A binder for this site has to satisfy two kinds of surface at once. The target, a MurNAc-LAA domain-containing protein from *Biomaibacter acetigenes*, offers greasy patches on a strand and a helix, but glutamines, serines and lysines run between them. Too much grease leaves the polar groups without partners; too much polarity wastes the patches.

Target sequence: MQAQEGFDRQGGYNKQSASGSFLSIHVNAERSSINTRGPMVFYFRGSDESSRLAGFLQRRLEEAYGSSGQKVKARKPISNSSLFLLCNTNVPGAIVELGFITNPQDRALLTTKEFQQKLSQHILYALKDYF

Starting binder, a 67-residue miniprotein: QDDEDEKFELSEKSPIIAPIEIDGNTLTVTVTFVDKDGNSRTPTYTGDLDGDDDDVTYEETYTRKKV

Predicted starting complex, target first:
Amino acid sequence: MQAQEGFDRQGGYNKQSASGSFLSIHVNAERSSINTRGPMVFYFRGSDESSRLAGFLQRRLEEAYGSSGQKVKARKPISNSSLFLLCNTNVPGAIVELGFITNPQDRALLTTKEFQQKLSQHILYALKDYF
Amino acid sequence: QDDEDEKFELSEKSPIIAPIEIDGNTLTVTVTFVDKDGNSRTPTYTGDLDGDDDDVTYEETYTRKKV
């Protein structure tokens, strides 16, 4: 009965892989708790390279929040063996939830040009870290 | 120069598209944000994999889409 899992995040998948990796990027929602906030990164449990990629993404996204004066709790990337998109790729990949639009602080940031730019820049930094 | 779009509201159903391109040592990340009205903002960052933060090229495209 608590299965409000990925459906509140139905911005769709963006499975686009140029070379070397793929990212599916979304915004998250948790309507049962407006205090839930911050970036979350998911990866396929059976892939060490996806775990490594997800680690850089999680850290750099938290740094993007920190550089905007936002103190978010540190997270480890979340492994998952049931995410269909993650299971069917031959390259490292991750699903990135940039923040929670149900949290007022995240929502205010996510709608600004400046934070969208910062998130994009930090995604580039994480990929530079990984490659 | 893009101060007219300060209220660019995302929704949980808005897609965010992030093509990633690697050409030799060059990495390009393009992230497209789409708001609830279908307008999109697409920051693009390009840099060398072994370069520092100062060696990053930035550009942005904004597209209005009325629904």

The target's Leu23, Ile25 and His26 lie on a strand, while Lys113, Gln116, Gln117, Ser120, Leu124 and Lys128 lie in helices. The binder meets them mainly with its own strands. The structures are models, and each verdict on binding is a computed prediction based on the modeled interface, not a measurement.

## Val31→Ile with Tyr45→Asn

What happens when one strand residue grows and another shrinks? In the binder, Val31 touches the target's Ser120. Tyr45 lies against Gln117, Ser120, Gln121 and Leu124, and its side chain hydrogen-bonds to the backbone of Gln117.

The mutant is predicted to bind better and becomes the best design so far. Ile31 now reaches Ile25, Ser120 and Ile123, while Asn45 keeps only Gln121 and Leu124. The larger aliphatic side chain may help, but the two substitutions came together, so neither can claim the gain.

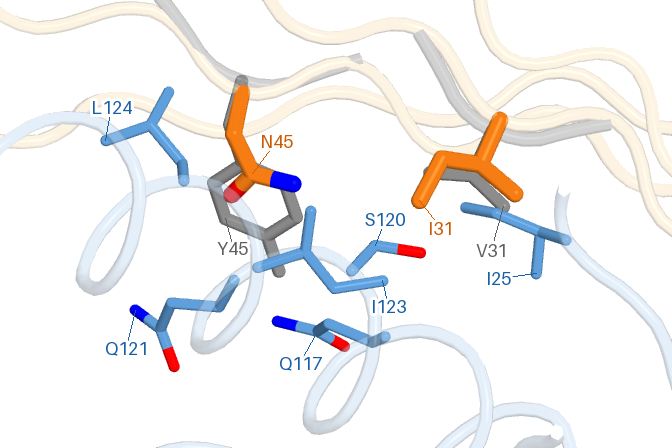
Val31→Ile and Tyr45→Asn near the target's Ser120, Ile123 and Leu124, with old side chains gray, new ones orange and target residues blue. Throughout, dashed lines are the polar contacts of just the one model drawn; the text follows the consensus of the predictions, so the two can differ.

## Ile20→Trp with Phe33→Asn

Can the first strand take a large aromatic while the second gives one up? Binder Ile20 packs against the target's Leu23 and Leu127; Phe33 covers Leu98 and Gln116.

This mutant is predicted to bind far worse, and the best design so far stands. The model settles on no reliable arrangement, so there are no new contacts to interpret, and the pair leaves the blame unassigned.

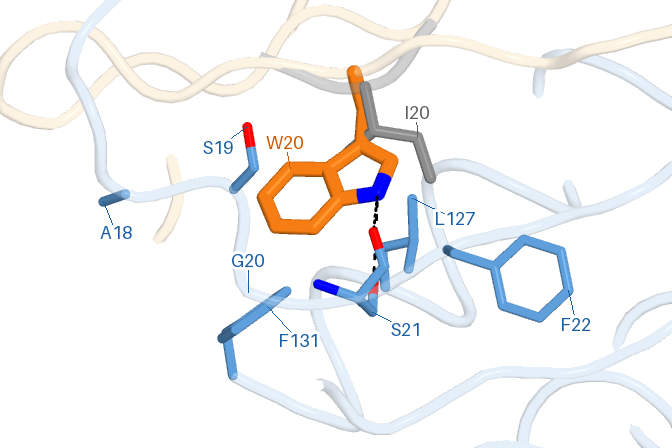
Ile20→Trp, drawn with the target's Phe22, Leu127 and Phe131 among its neighbors.

## Leu27→Tyr

Would an aromatic ring serve better on the second strand? Binder Leu27 nestles against the target's Leu124, Leu127 and Lys128.

The substitution is predicted to be harmful and is dropped. Again the modeled placement is too uncertain to read contacts from. Tyrosine's extra bulk and polar hydroxyl may suit this largely greasy spot less well than leucine.

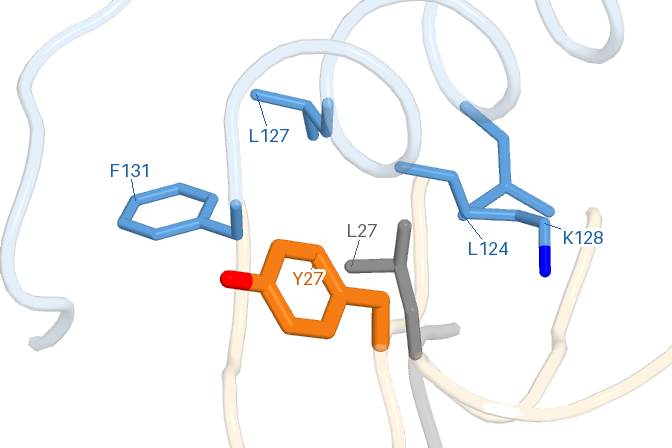
Leu27→Tyr beside the target's Leu124, Leu127 and Lys128.

## Pro43→His

What if a residue that cannot offer a side-chain hydrogen bond is replaced by one that can? Binder Pro43, on the third strand, touches only the target's Ser120.

By the score, the mutant is far superior, and His43 is carried forward. It hydrogen-bonds to Gln116 and packs against Gln116, Gln117 and Ser120, while the binder's Asn45 gains a hydrogen bond to Ser120. A polar, aromatic side chain plausibly suits this glutamine-rich stretch.

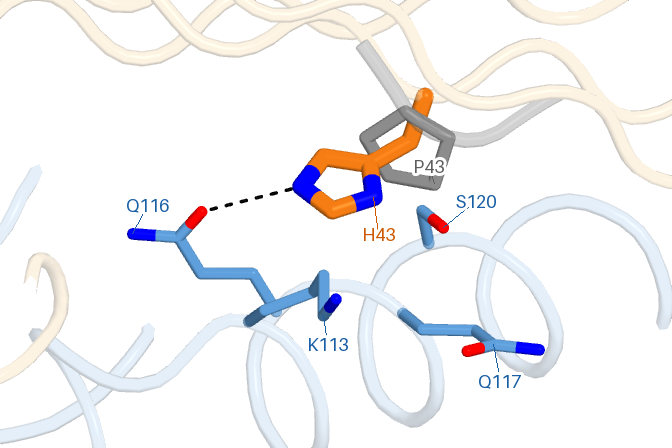
Pro43→His facing the target's Gln116, Gln117 and Ser120.

## Ser11→Asn with Gly47→His

Could two small residues be enlarged to gain contact? Binder Ser11 sits at the fringe of the target's Val27 and Ile101, and Gly47 only just reaches Leu124.

The answer is a large predicted loss, so both substitutions are discarded. His47 does gain packing on Leu124 and Lys128 and a hydrogen bond to Lys128. Yet nearby, Asp48 loses its backbone hydrogen bond to Lys128, Leu49 leaves Phe131, and Asp53 trades its salt bridge with Arg60 for one with Lys128. Those losses may outweigh the gains, though the pair is not separated.

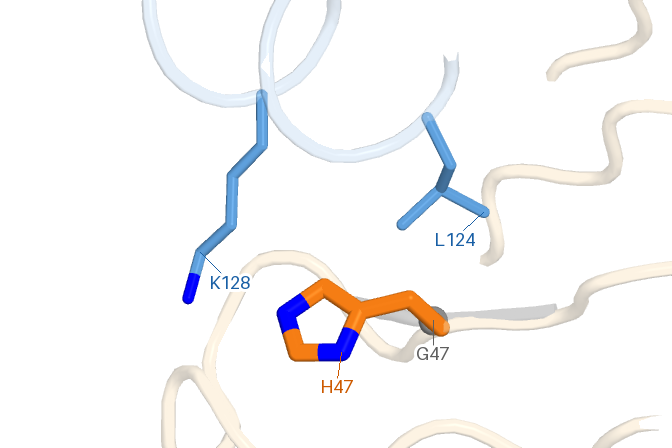
Gly47→His next to the target's Leu124 and Lys128.

## Tyr58→Val

Does the fourth strand need its aromatic ring? Binder Tyr58 lies against the target's Gln117.

Valine here is predicted to bind worse, and Tyr58 stays. Val58 still touches Gln117, but it is smaller and probably covers less of it. Asn45 also loses its hydrogen bond to Ser120.

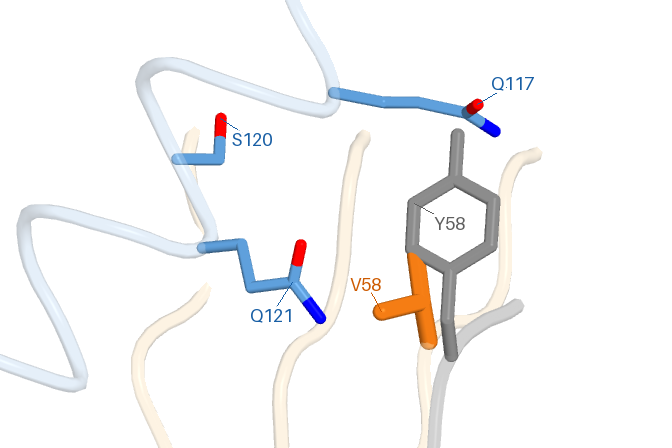
Tyr58→Val near the target's Gln117, Ser120 and Gln121.

## Phe33→His with Tyr58→Asn

Can two aromatic positions become more polar together? Binder Phe33 packs on the target's Leu98 and Gln116, and Tyr58 on Gln117.

This mutant is inferior by a wide margin and goes no further. His33 keeps Gln116 but loses Leu98. Asn58 gains a hydrogen bond to Gln117, while His43 loses its own to Gln116. Reduced greasy contact is a likely factor, but the two changes are entangled.

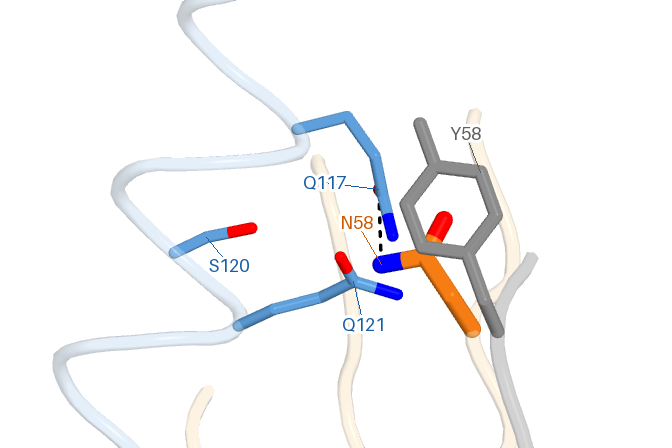
Tyr58→Asn near the target's Gln117, Ser120 and Gln121.

## His43→Gln

Is any polar side chain enough at position 43? The binder's His43 hydrogen-bonds to the target's Gln116 and packs on Gln116, Gln117 and Ser120.

Glutamine is predicted to bind worse, so histidine remains. Gln43 retains Gln117 and Ser120 but loses Gln116 altogether, and Asn45 loses its hydrogen bond to Ser120. Polarity alone seems insufficient; histidine's ring may matter too.

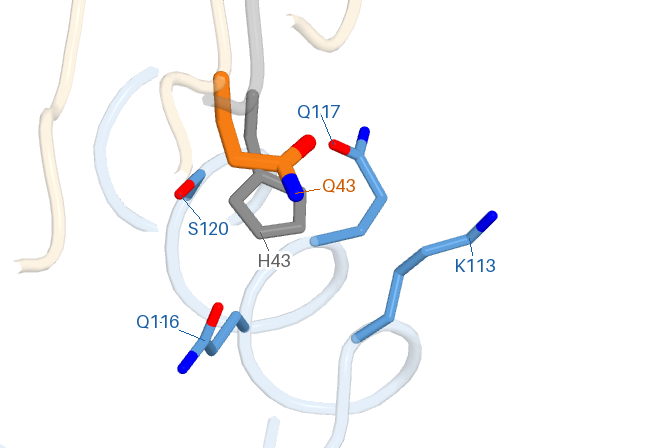
His43→Gln facing the target's Gln116, Gln117 and Ser120.

## Glu21→Lys

Does reversing a charge at the interface's edge matter? Binder Glu21 comes only marginally near the target's Ala18.

The substitution is predicted to be harmless, with no real change, and is not adopted. Lys21 makes no lasting contact, which fits a position with little role in binding.

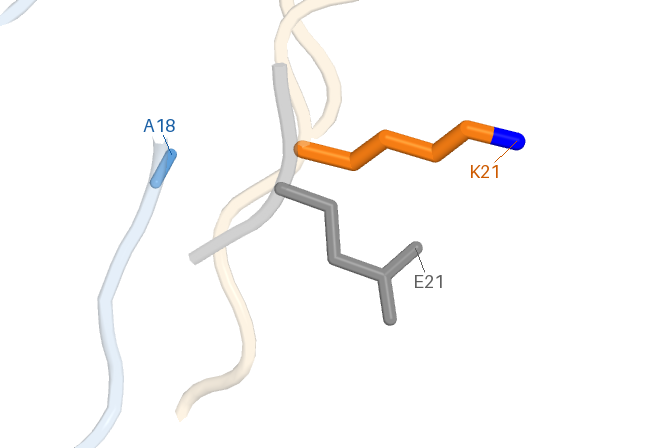
Glu21→Lys near the target's Ala18.

## Asp5→Asn with Pro15→Arg

What follows from removing one charge and adding another in the loops? Binder Asp5 hydrogen-bonds through its side chain to the backbone of the target's Lys113, but sits near the like-charged Glu114. Pro15 has no settled contact.

The mutant scores about level with the best design so far, which is kept. Asn5 only skirts Lys113, and Arg15 finds no partner. Relief from the repulsion near Glu114 may offset the lost hydrogen bond.

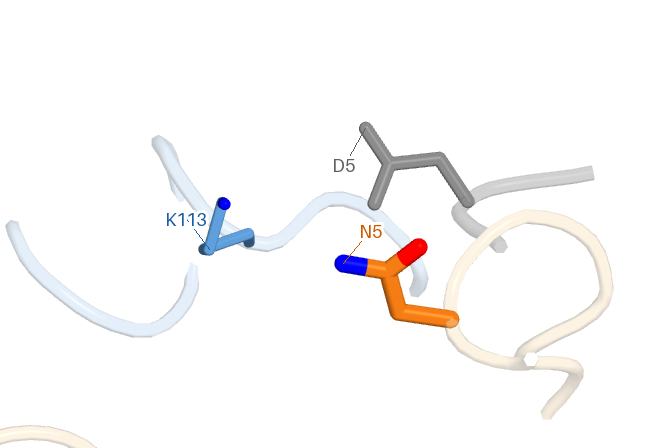
Asp5→Asn near the target's Lys113, with the old binder laid onto the new pose.

## Glu21→Ile

If charge is not the issue at position 21, does grease help? The binder's Glu21 still has only its faint approach to the target's Ala18.

No meaningful difference is predicted, and Glu21 stays. Ile21 also lacks a steady contact, so a greasy side chain probably has nothing to cover here.

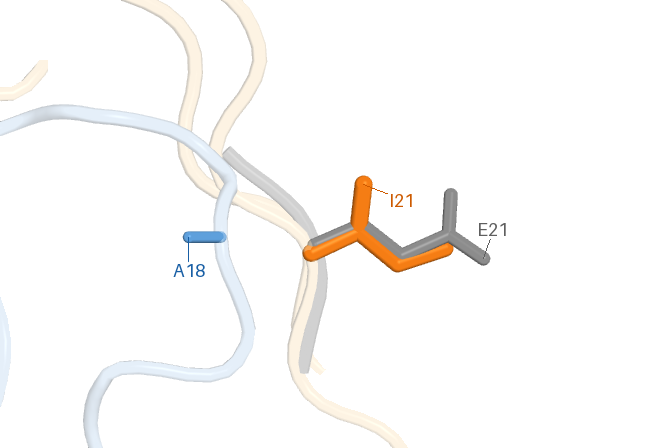
Glu21→Ile near the target's Ala18.

## Arg41→Leu with Tyr58→Asn

Can the third strand lose a charge while the fourth loses a ring? Binder Arg41 packs on the target's Lys113 and hydrogen-bonds to Gln116; Tyr58 covers Gln117.

The pair is predicted to bind far worse and is rejected. Leu41 still touches Lys113 and Asn58 still touches Gln117, but the hydrogen bond to Gln116 is gone and the whole binder shifts. That shift makes a single local cause hard to name.

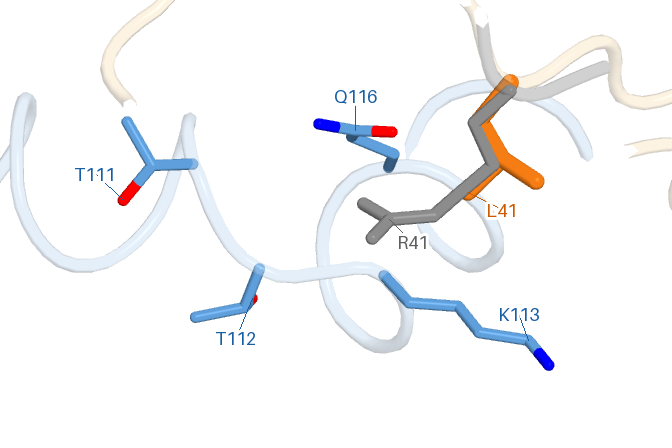
Arg41→Leu, from the paired mutant, near the target's Lys113 and Gln116.

## Arg41→Leu

What does the arginine substitution do by itself? Binder Arg41 again begins with its packing on the target's Lys113 and its hydrogen bond to Gln116.

Alone, it is predicted to be harmful, though less severely than the pair, and Arg41 is retained. Leu41 keeps the packing but cannot hydrogen-bond through its side chain, a likely reason for the loss.

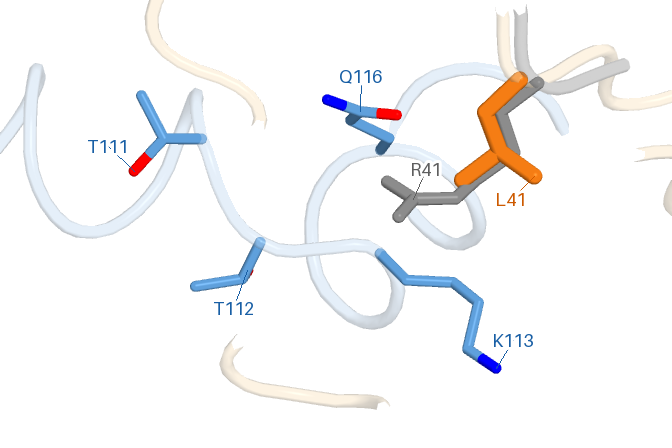
Arg41→Leu as a single substitution near the target's Lys113 and Gln116.

## Glu12→Asp

Does an acid of shorter reach still work? Binder Glu12 forms a salt bridge with the target's Arg31 and packs on Ala29 and Ile101.

The two versions are predicted to perform about equally, and Glu12 is kept. Asp12 gives up Ile101 but preserves Ala29 and the salt bridge, so the retained charge pairing may explain the tolerance.

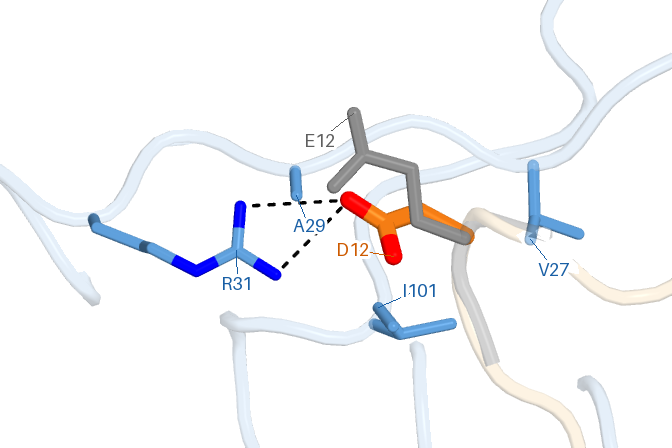
Glu12→Asp near the target's Ala29, Arg31 and Ile101.

## Lys36→Glu

Can a loop residue away from the target switch charge? Binder Lys36 has no steady partner there.

Its replacement is predicted to be harmless, neither gaining nor losing appreciably, and is not carried on. Glu36 finds no partner either, consistent with a minor role.

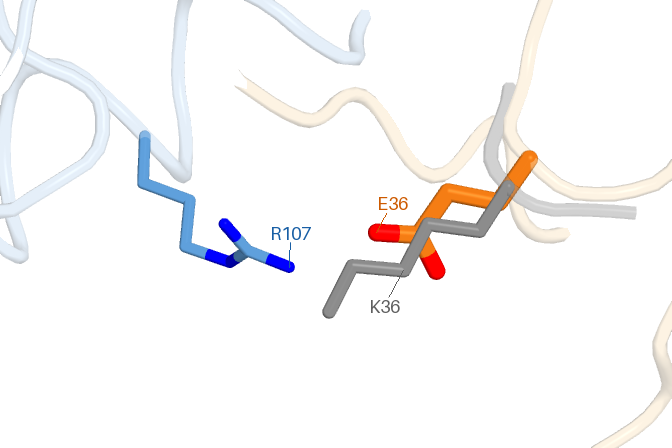
Lys36→Glu, with the target's Arg107 drawn.

## Leu49→Gly with Asp53→Asn

How much do a greasy loop residue and a nearby acid contribute? Binder Leu49 packs on the target's Phe131. Asp53 pairs with Arg60 and also touches Tyr125.

Together, the changes are inferior by the score, and both original residues stay. Gly49 makes only slight contact with Lys128; Asn53 keeps Tyr125 but loses the salt bridge. Lost grease and lost charge could both contribute.

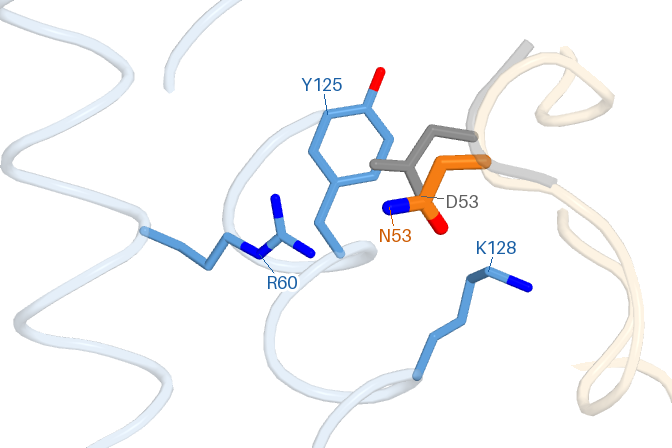
Asp53→Asn near the target's Arg60, Tyr125 and Lys128.

## Phe33→Asn

What does position 33 do when changed alone? Binder Phe33 spans the target's Leu98 and Gln116.

Asparagine is predicted to bind far worse, and Phe33 remains. Asn33 just grazes Gln116, loses Leu98, and the binder settles differently. A small polar side chain probably cannot replace the greasy ring.

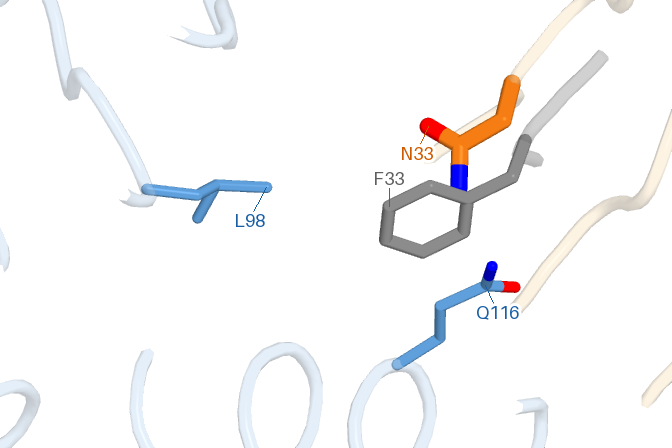
Phe33→Asn near the target's Leu98 and Gln116.

## Pro19→Glu

Can a first-strand residue without a target contact still matter? Binder Pro19 touches nothing steadily.

The mutant is predicted to bind better and becomes the best design so far. Yet Glu19 also lacks a steady contact, and Ile31 even loses Ile123. The contacts do not explain this gain.

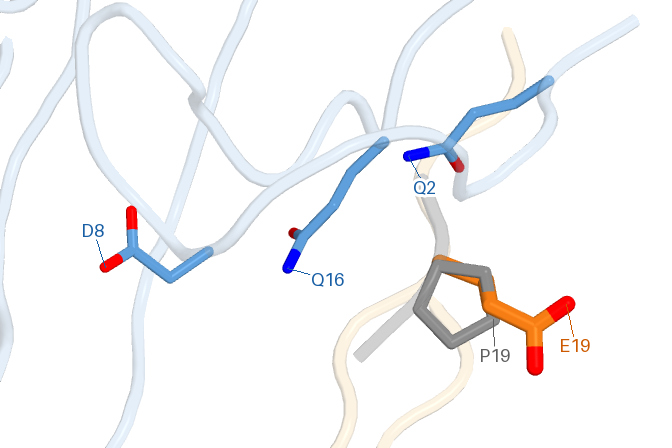
Pro19→Glu, with the target's Gln2, Asp8 and Gln16 drawn.

## The design that remains

The overall best carries Val31→Ile, Tyr45→Asn, Pro43→His and Pro19→Glu, and is predicted to bind far better than the start.

Final binder: QDDEDEKFELSEKSPIIAEIEIDGNTLTVTITFVDKDGNSRTHTNTGDLDGDDDDVTYEETYTRKKV

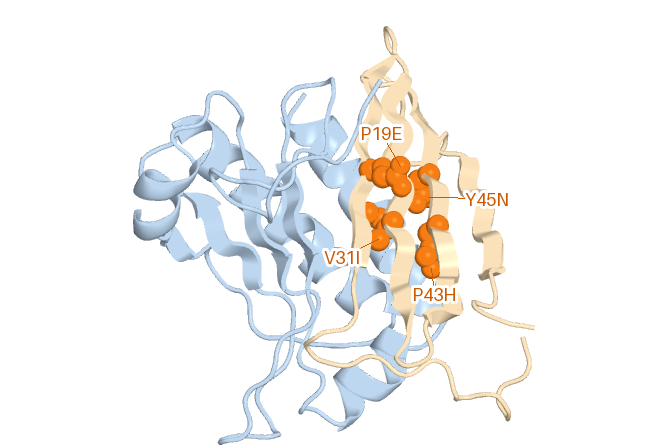
The whole final complex, with the target pale blue, the binder pale orange and the side chains that differ from the start as orange spheres.

## What this target wants from a binder

The predictions favor a greasy framework with well-placed polar partners. At position 33, keep phenylalanine over the target's Leu98 and Gln116; asparagine alone costs a great deal. At 27, leucine is preferred to tyrosine. At 58, tyrosine beats valine against Gln117, and asparagine appeared only in poor pairs.

Among the glutamines, histidine at 43 is favored over both proline and glutamine, and arginine at 41 over leucine. Position 12 wants an acid for Arg31, and either length serves.

Other lessons are less certain. Ile31 and Asn45 are favored as a pair. Leu49 and Asp53 look worth keeping together, and enlarging Gly47 looks risky, but neither case was untangled. Glu19 is favored without a visible reason. Positions 21 and 36 tolerate change, so they are poor places to seek affinity. Above all, avoid trading the greasy ring at 33 for small polar groups, or giving up the hydrogen bonds that meet Gln116.